Interviewer: What surface does this nanobody cover?

Designer: Mostly β-strands, with adjoining loops, on a DUF2242 domain-containing protein from Dechloromonas. Every structure and binding change here is computed, not measured.

Interviewer: The target sequence is: MFRSRLLRLSAVATLLAVAGCSTAPAPVYRLESFEAETPFQYHSDLPPLVLCEYGKRALLSQAYEVDASVPSNIRGSKFFQPQAEQQVQLRITLTCMGTGRDTTIYANALQTRYELKAGGSSTGLSVSGLGSISVPWPTDKNSLVKVGEETIADADFYRRLFVLIENLAE

The starting nanobody is: EVQLVESGGGLVQTGDSLRLSCAASGSLFGVIIIAWFRQAPGKQRELVARVIFGISTDYADFAKVRFTISRDTAKQTVYLQMSSLRPEDTAVYYCAVGKDDTFYWGQGTQVTVSS

This is the structural model for those sequences.
């Protein structure tokens, strides 16, 4: 009787230890599959610069600020306020590559999240070996702090964008 | 990397208007904050006006009615329109922009308001 209760307690302790060990995330590089076909690309028979012109129009139609100084590499930026104290910036890059009527447009979307933190920066200079020297910021104003940045991997996000580009090209 | 150069300062009379310009040598694309600061002799640098894109435009109390901050993206330029200038507005005016985690500062332009 005493050994069977000890074995049951040992089994419970073992299960808890295994659960604790299994909560560690895998290194990000192991999640990368490098597949040949991904949702981040769209194939077209339009010439590259024509397709990217429609990419530019697609972003403009959705109220993105656009930099098209390189015609085959279109960059868009748009700000969102999902909550009163949060700013989110979406940055979309469209790259058109190909020859003749064999073009691929590649899309990359980056989401950067900021929070408006109460209390602001200090009004003094920092001279610590790890700190920076900063100009005083009003202490009664909020500071904007980056709290996260990630590539958007959602396939439906890119599908909606490419559908819009395709529809404008008709 | 953004380099900023202010212009449009000078000597003016009380009641005059000035428009300060801040030209960027790099791109202002994707900038998250634009701001103007000023520093009078012997005083600390102080906020004049700030835009946090998607959130707010903030003015110091002395600027709230008289000054307007703006941006022209096509010209890569930030502006401060100043009206009803007073001798206490005499200072060096600095342009600043925030991009990613970095603030970039101009060298400043002198504004002097005579009584």
């Amino acid at each position: 009787m005493f050994r069977s209760r000890l074995l049951r307690l040992s089994a419970v302790a073992t299960l808890l230890a295994v659960a604790g060990c299994s909560t560690a995330p895998a290194p990000v590089y192991r999640l990368e599959s490098f597949e040949a076909e991904t949702p981040f690309q769209y194939h077209s028979d339009l010439p590259p610069l024509v397709l990217c012109e429609y990419g530019k129009r697609a972003l403009l139609s959705q109220a993105y600020e656009v930099d098209a100084s390189v015609p085959s590499n279109i960059r868009g930026s748009k700000f969102f306020q999902p909550q009163a104290e949060q700013q989110v910036q979406l940055r979309i890059t469209l790259t058109c590559m190909g020859t003749g009527r064999d073009t691929t447009i590649y899309a990359n979307a980056l989401q950067t999240r900021y929070e408006l933190k109460a209390g602001g920066s200090s009004t003094g200079l920092s001279v610590s070996g790890l700190g920076s020297i900063s100009v005083p910021w009003p202490t009664d104003k909020n500071s904007l702090v980056k709290v996260g940045e990630e590539t958007i991997a959602d396939a439906d996000f890119y599908r909606r964008l490419f559908v819009l580009i395709e529809n404008l090209a008709e | 990397e953004v380099q900023l150069v202010e212009s449009g300062g000078g000597l003016v009379q009380t009641g005059d208007s000035l428009r300060l310009s801040c030209a960027a040598s790099g791109s202002l694309f994707g900038v998250i904050i634009i701001a103007w600061f000023r520093q009078a002799p012997g005083k600390q640098r102080e906020l004049v006006a700030r835009v946090i894109f998607g959130i707010s435009t903030d003015y110091a109390d002395f600027a709230k009615v008289r000054f307007t901050i703006s941006r022209d993206t096509a010209k890569q330029t930030v502006y401060l329109q100043m009206s009803s200038l007073r001798p206490e507005d005499t200072a060096v005016y600095y342009c600043a922009v925030g991009k990613d985690d970095t603030f970039y500062w101009g060298q400043g332009t002198q504004v002097t308001v005579s009584s």

Numbering runs sequentially along each chain, without an antibody scheme. The first mutation is Gly98→Tyr in CDR3, where glycine has no steady target contact. Does the prediction favour binding?

Designer: It disfavours it, so the starting design remains the current lead. Tyrosine finds no steady partner either, and binder Ile32 loses target Phe79, which may explain the cost.

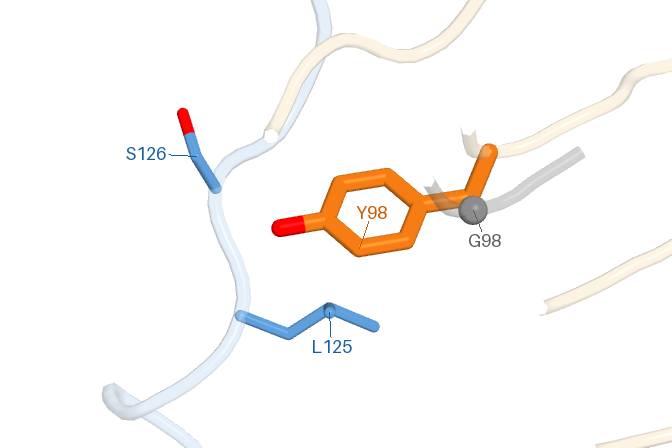
Gly98→Tyr near target Leu125 and Ser126, with the old residue gray, the new one orange and target residues blue. These views use one predicted model apiece and draw its polar contacts as dashes; a bond that most other predictions lack is treated as absent in the text.

Interviewer: In CDR1, Ile32 rests against target Phe79 and Tyr114. Ile32→Val and predicted binding?

Designer: It improves, and Val32 is kept. Valine retains both aromatic partners, adds target Leu144 and makes a backbone hydrogen bond to target Gln87. Binder Ile33 and Ile55 gain target Val135 and Gln86, respectively. Being one carbon smaller may let the loop settle closer.

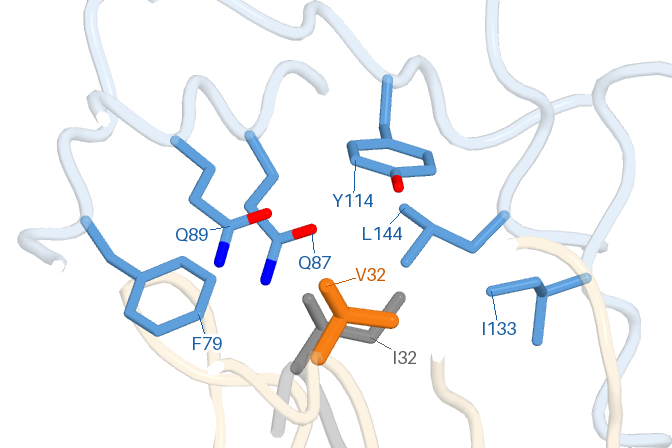
Ile32→Val among target Phe79, Gln87, Tyr114 and Leu144.

Interviewer: What does Val32→Tyr, amid those same partners, do to predicted affinity?

Designer: It lowers it, so valine stays. Tyrosine keeps the local contacts, but the pose shifts. Binder Ile33 loses target Val135, and binder Leu47 and Arg50 lose target Trp137, although binder Phe37 gains target Pro138. Accommodating the ring probably disturbs packing elsewhere.

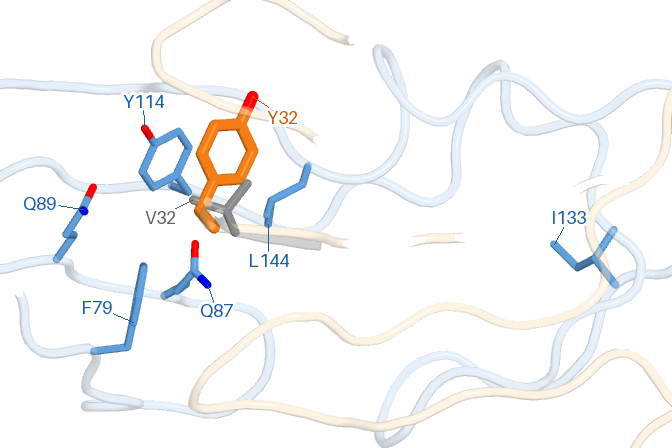
Val32→Tyr among target Phe79, Gln87, Tyr114 and Leu144.

Interviewer: With Val32 present, Gly98 just grazes target Ile133. What is the impact of Gly98→Tyr now?

Designer: Predicted binding strength increases, making this the current lead. In a shifted pose, Tyr98 meets target Tyr114 and binder Phe103 gains target Leu125, though several contacts that came with Val32 disappear. The same mutation hurt alongside Ile32, so the smaller valine may permit a pose that uses the ring.

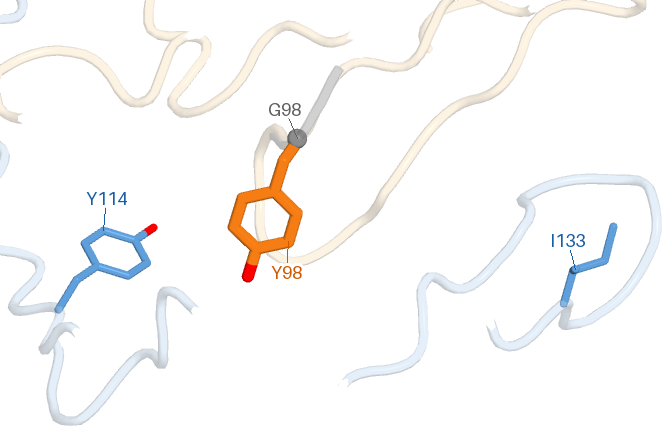
Gly98→Tyr near target Tyr114 and Ile133.

Interviewer: Is Tyr98→Trp, enlarging the ring against target Tyr114, expected to favour binding?

Designer: It is expected to disfavour it, and tyrosine stays. Tryptophan lies against target Leu144 instead, while binder Ile55 loses target Leu116. The larger ring apparently cannot reproduce tyrosine's fit.

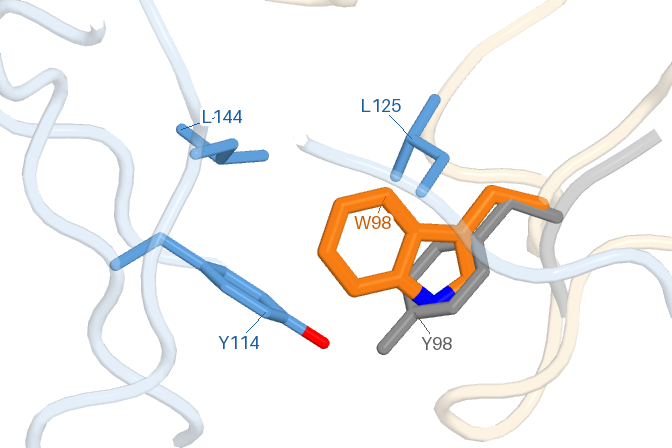
Tyr98→Trp near target Tyr114, Leu125 and Leu144.

Interviewer: Phe29 in CDR1 spans target Glu65, Val66, Asp67, Arg75, Gly76 and Ser77. How about Phe29→Val?

Designer: Modelled binding improves, and Val29 joins the current lead. It touches only target Glu65, Val66 and Asp67, but binder Ser27 now reaches that aspartate and binder Tyr98 reaches target Leu130. A compact side chain may seat its neighbours better while covering less itself.

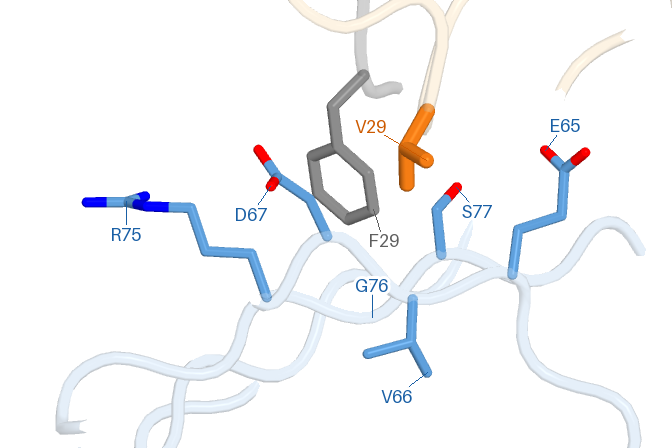
Phe29→Val beside target Glu65, Val66, Asp67 and Arg75.

Interviewer: In CDR2, Ile55 contacts target Gln87 and Leu116. What does Ile55→Thr do to computed affinity?

Designer: It leaves it about unchanged, so isoleucine stays. Threonine has no steady partner, and a few other contacts go, including binder Phe53's backbone hydrogen bond. That phenylalanine gains packing against target Gln87, Tyr114 and Leu116, which may compensate.

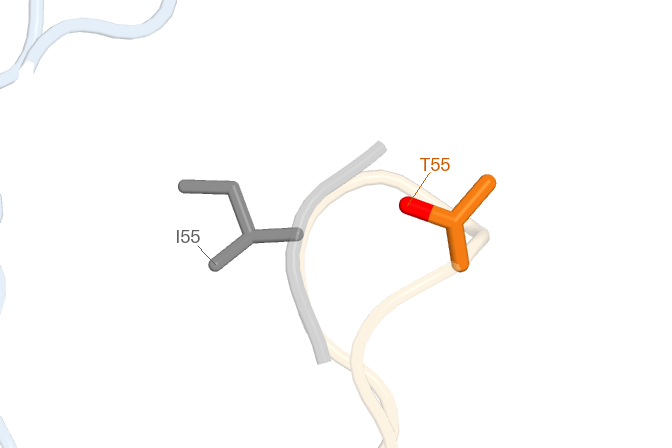
Ile55→Thr, with the old binder laid onto the new pose.

Interviewer: Val29 sits against target Glu65, Val66 and Asp67. What is the impact of Val29→Lys?

Designer: Predicted binding strength decreases sharply, and valine stays. No reliable pose emerges, so contacts cannot explain it. Nearby acids evidently don't guarantee a place for lysine, which may be too long or too costly to strip of water.

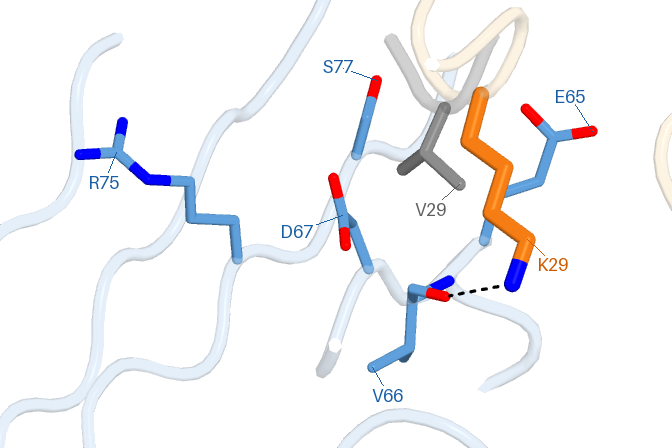
Val29→Lys near target Glu65, Asp67 and Arg75.

Interviewer: Gly54 in CDR2 brushes target Phe79, Gln81 and Gln87. Does Gly54→Asn favour or disfavour modelled binding?

Designer: Neither, and it isn't kept. Asparagine lies against target Phe79, hydrogen-bonds to its backbone and adds a backbone hydrogen bond with target Gln81. Those bonds may only repay the ones lost with water.

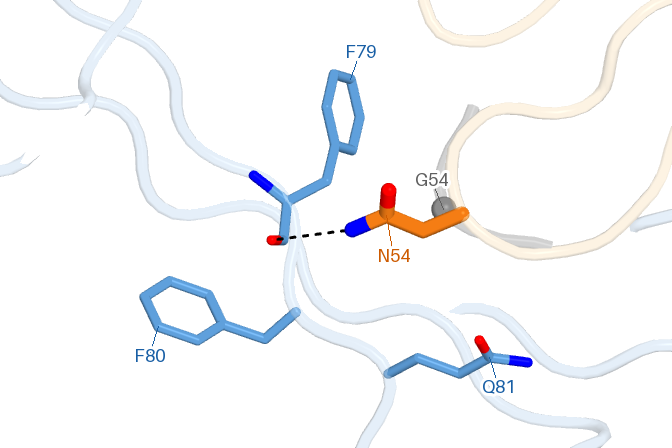
Gly54→Asn beside target Phe79, Phe80 and Gln81.

Interviewer: Neighbouring Phe53 touches target Phe79 and makes a backbone hydrogen bond to target Gln87. Phe53→Ile and predicted binding?

Designer: No real effect, so phenylalanine stays. Isoleucine preserves both interactions, and binder Ile55 gains target Gln81. In this pose, a hydrophobic side chain without a ring seems sufficient.

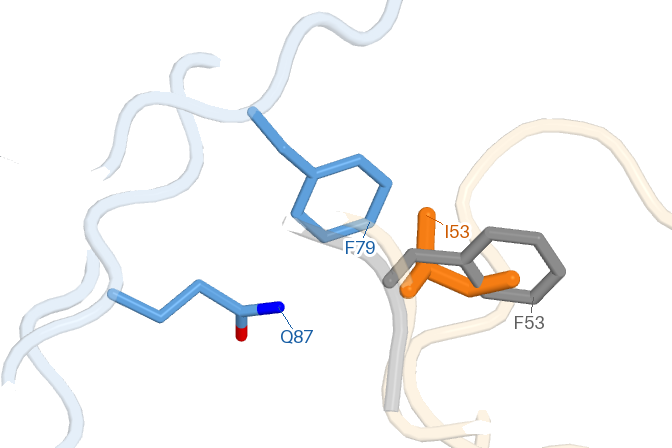
Phe53→Ile beside target Phe79 and Gln87.

Interviewer: This round combines Ser27→Ile, Val31→Glu and Phe103→Ser. In CDR1, Ser27 hydrogen-bonds to target Asp67 and Val31 skims target Phe79. In CDR3, Phe103 nestles among target Leu125, Ile133, Val135 and Trp137. What happens?

Designer: Predicted affinity falls steeply, with no trustworthy pose, and none is kept. Removing a hydrogen-bonding group, adding charge near a ring and uncovering a hydrophobic patch could each hurt, but their effects can't be separated.

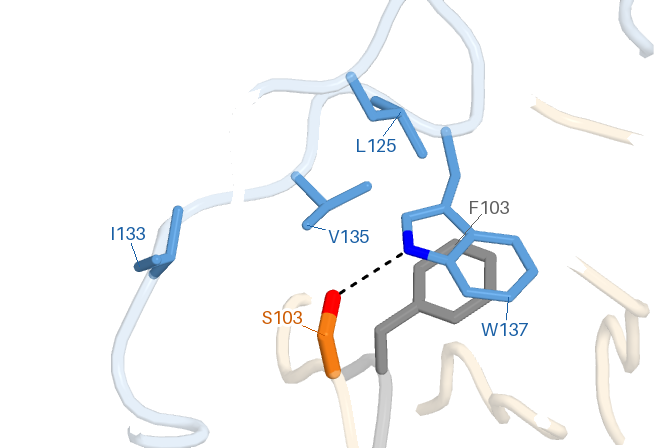
Phe103→Ser among target Leu125, Ile133, Val135 and Trp137.

Interviewer: Back at Ile55, against target Gln87 and Leu116, what is the impact of Ile55→Tyr?

Designer: Computed binding strength is essentially unaffected, and the current lead stands. Tyrosine keeps target Leu116 and trades Gln87 for Gln81, while binder Tyr98 loses target Leu130. Tolerating both threonine and tyrosine suggests an undemanding position.

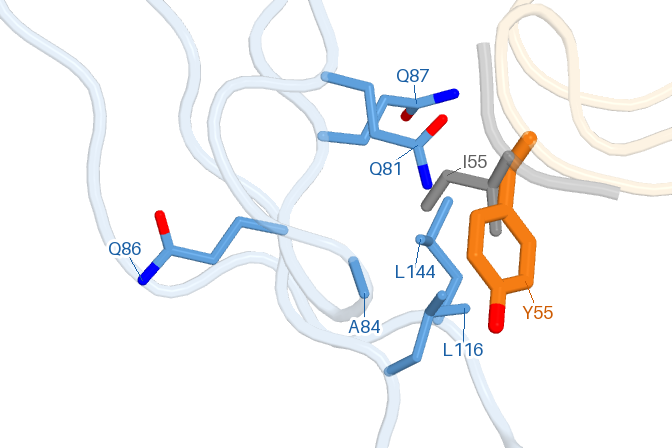
Ile55→Tyr near target Gln81, Gln87 and Leu116.

Interviewer: Does Val29→Asn, where valine meets target Glu65, Val66 and Asp67, favour predicted binding?

Designer: It disfavours it, so valine stays. Asparagine holds only target Asp67, binder Val32 loses target Phe79, and binder Tyr98 loses target Leu130. Taken with phenylalanine and lysine, this suggests a site suited to something small and nonpolar.

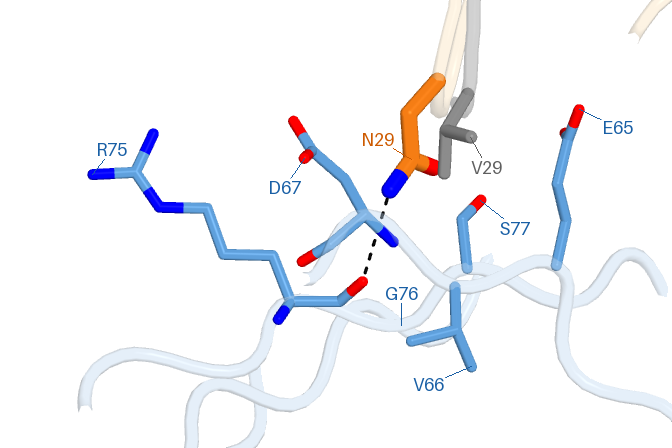
Val29→Asn beside target Glu65, Val66 and Asp67.

Interviewer: Gly30 in CDR1 makes a backbone hydrogen bond to target Gln89. Gly30→Asn and modelled binding?

Designer: It is severely impaired, and glycine stays. There is no dependable pose to interpret. A side chain may crowd this close approach, or the loop may need backbone angles that glycine adopts more easily.

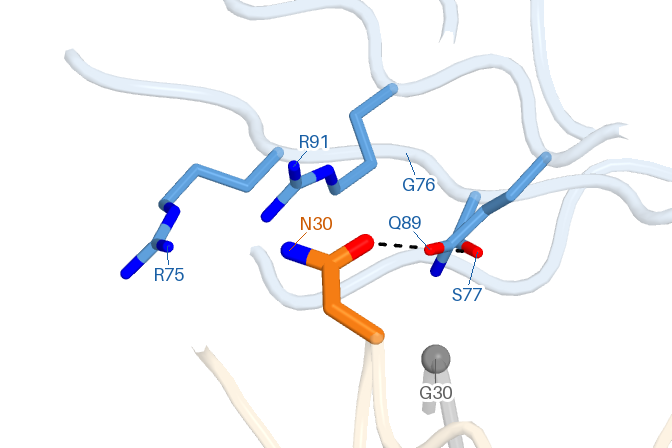
Gly30→Asn near target Ser77, Gln89 and Arg91.

Interviewer: Next come Val31→Ala, Ile52→Leu and Ile55→Arg together. Val31 skims target Phe79, Ile52 in CDR2 contacts target Leu144, and Ile55 meets target Gln87 and Leu116. What do they do to predicted affinity?

Designer: They raise it, and all three enter the current lead. Ala31 still skims target Phe79, Leu52 has no steady partner, and Arg55 only grazes target Gln81. But the pose shifts, and binder Phe53 gains packing against target Gln87, Tyr114 and Leu144. It loses its backbone hydrogen bond, and binder Arg50 loses its bond to target Asn142. The repacking may explain the gain, though no single mutation can take credit.

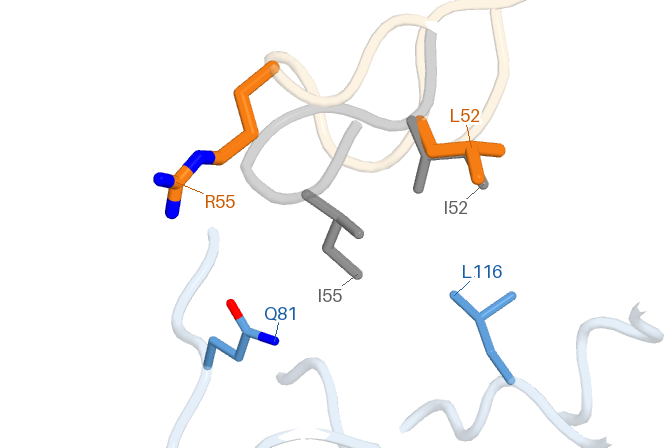
Ile55→Arg and Ile52→Leu with target Gln81 and Leu116, the old binder laid onto the new pose.

Interviewer: In this pose, Gly30 still bonds to target Gln89. What is the impact of Gly30→Asn here?

Designer: Predicted binding strength again decreases sharply, so glycine stays. Asparagine keeps the backbone bond and even touches target Arg91, so the contacts don't explain the loss. Loop strain remains a possibility.

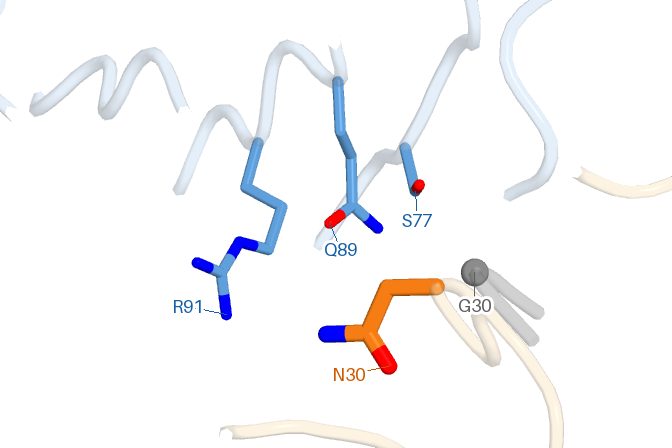
Gly30→Asn beside target Ser77, Gln89 and Arg91.

Interviewer: Which design comes out best overall?

Designer: The one carrying Phe29→Val, Val31→Ala, Ile32→Val, Ile52→Leu, Ile55→Arg and Gly98→Tyr. It is predicted to bind far better than the start, with a confidently modelled interface.

Its sequence is: EVQLVESGGGLVQTGDSLRLSCAASGSLVGAVIIAWFRQAPGKQRELVARVLFGRSTDYADFAKVRFTISRDTAKQTVYLQMSSLRPEDTAVYYCAVYKDDTFYWGQGTQVTVSS

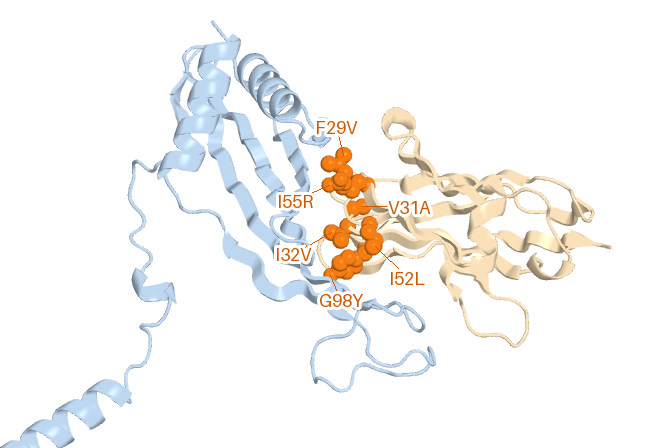
The final complex, with the target pale blue, the binder pale orange and changed side chains as orange spheres.

Interviewer: So what does this target want from a binder?

Designer: The predictions favour a compact CDR1: Ser27 bonding to target Asp67, Val29 against target Glu65 through Asp67, Gly30 bonding to target Gln89, and Val32 against target Phe79 and Tyr114. Hydrophobic binder Phe53 shares those rings and reaches target Leu144, while binder Ile33 and Arg50 cover target Trp137. Salt bridges join binder Arg71, Asp100 and Asp101 to target Glu65, Arg91 and Lys146, respectively, though no round tests them.

On the binder, tyrosine is favoured at 98 once Val32 is present, although it isn't among the final design's main contacts, and position 55 is tolerant. The predictions argue against bulk at 32, tryptophan at 98, large or polar residues at 29, and combining Ile27, Glu31 and Ser103. At 30, they strongly favour glycine over asparagine.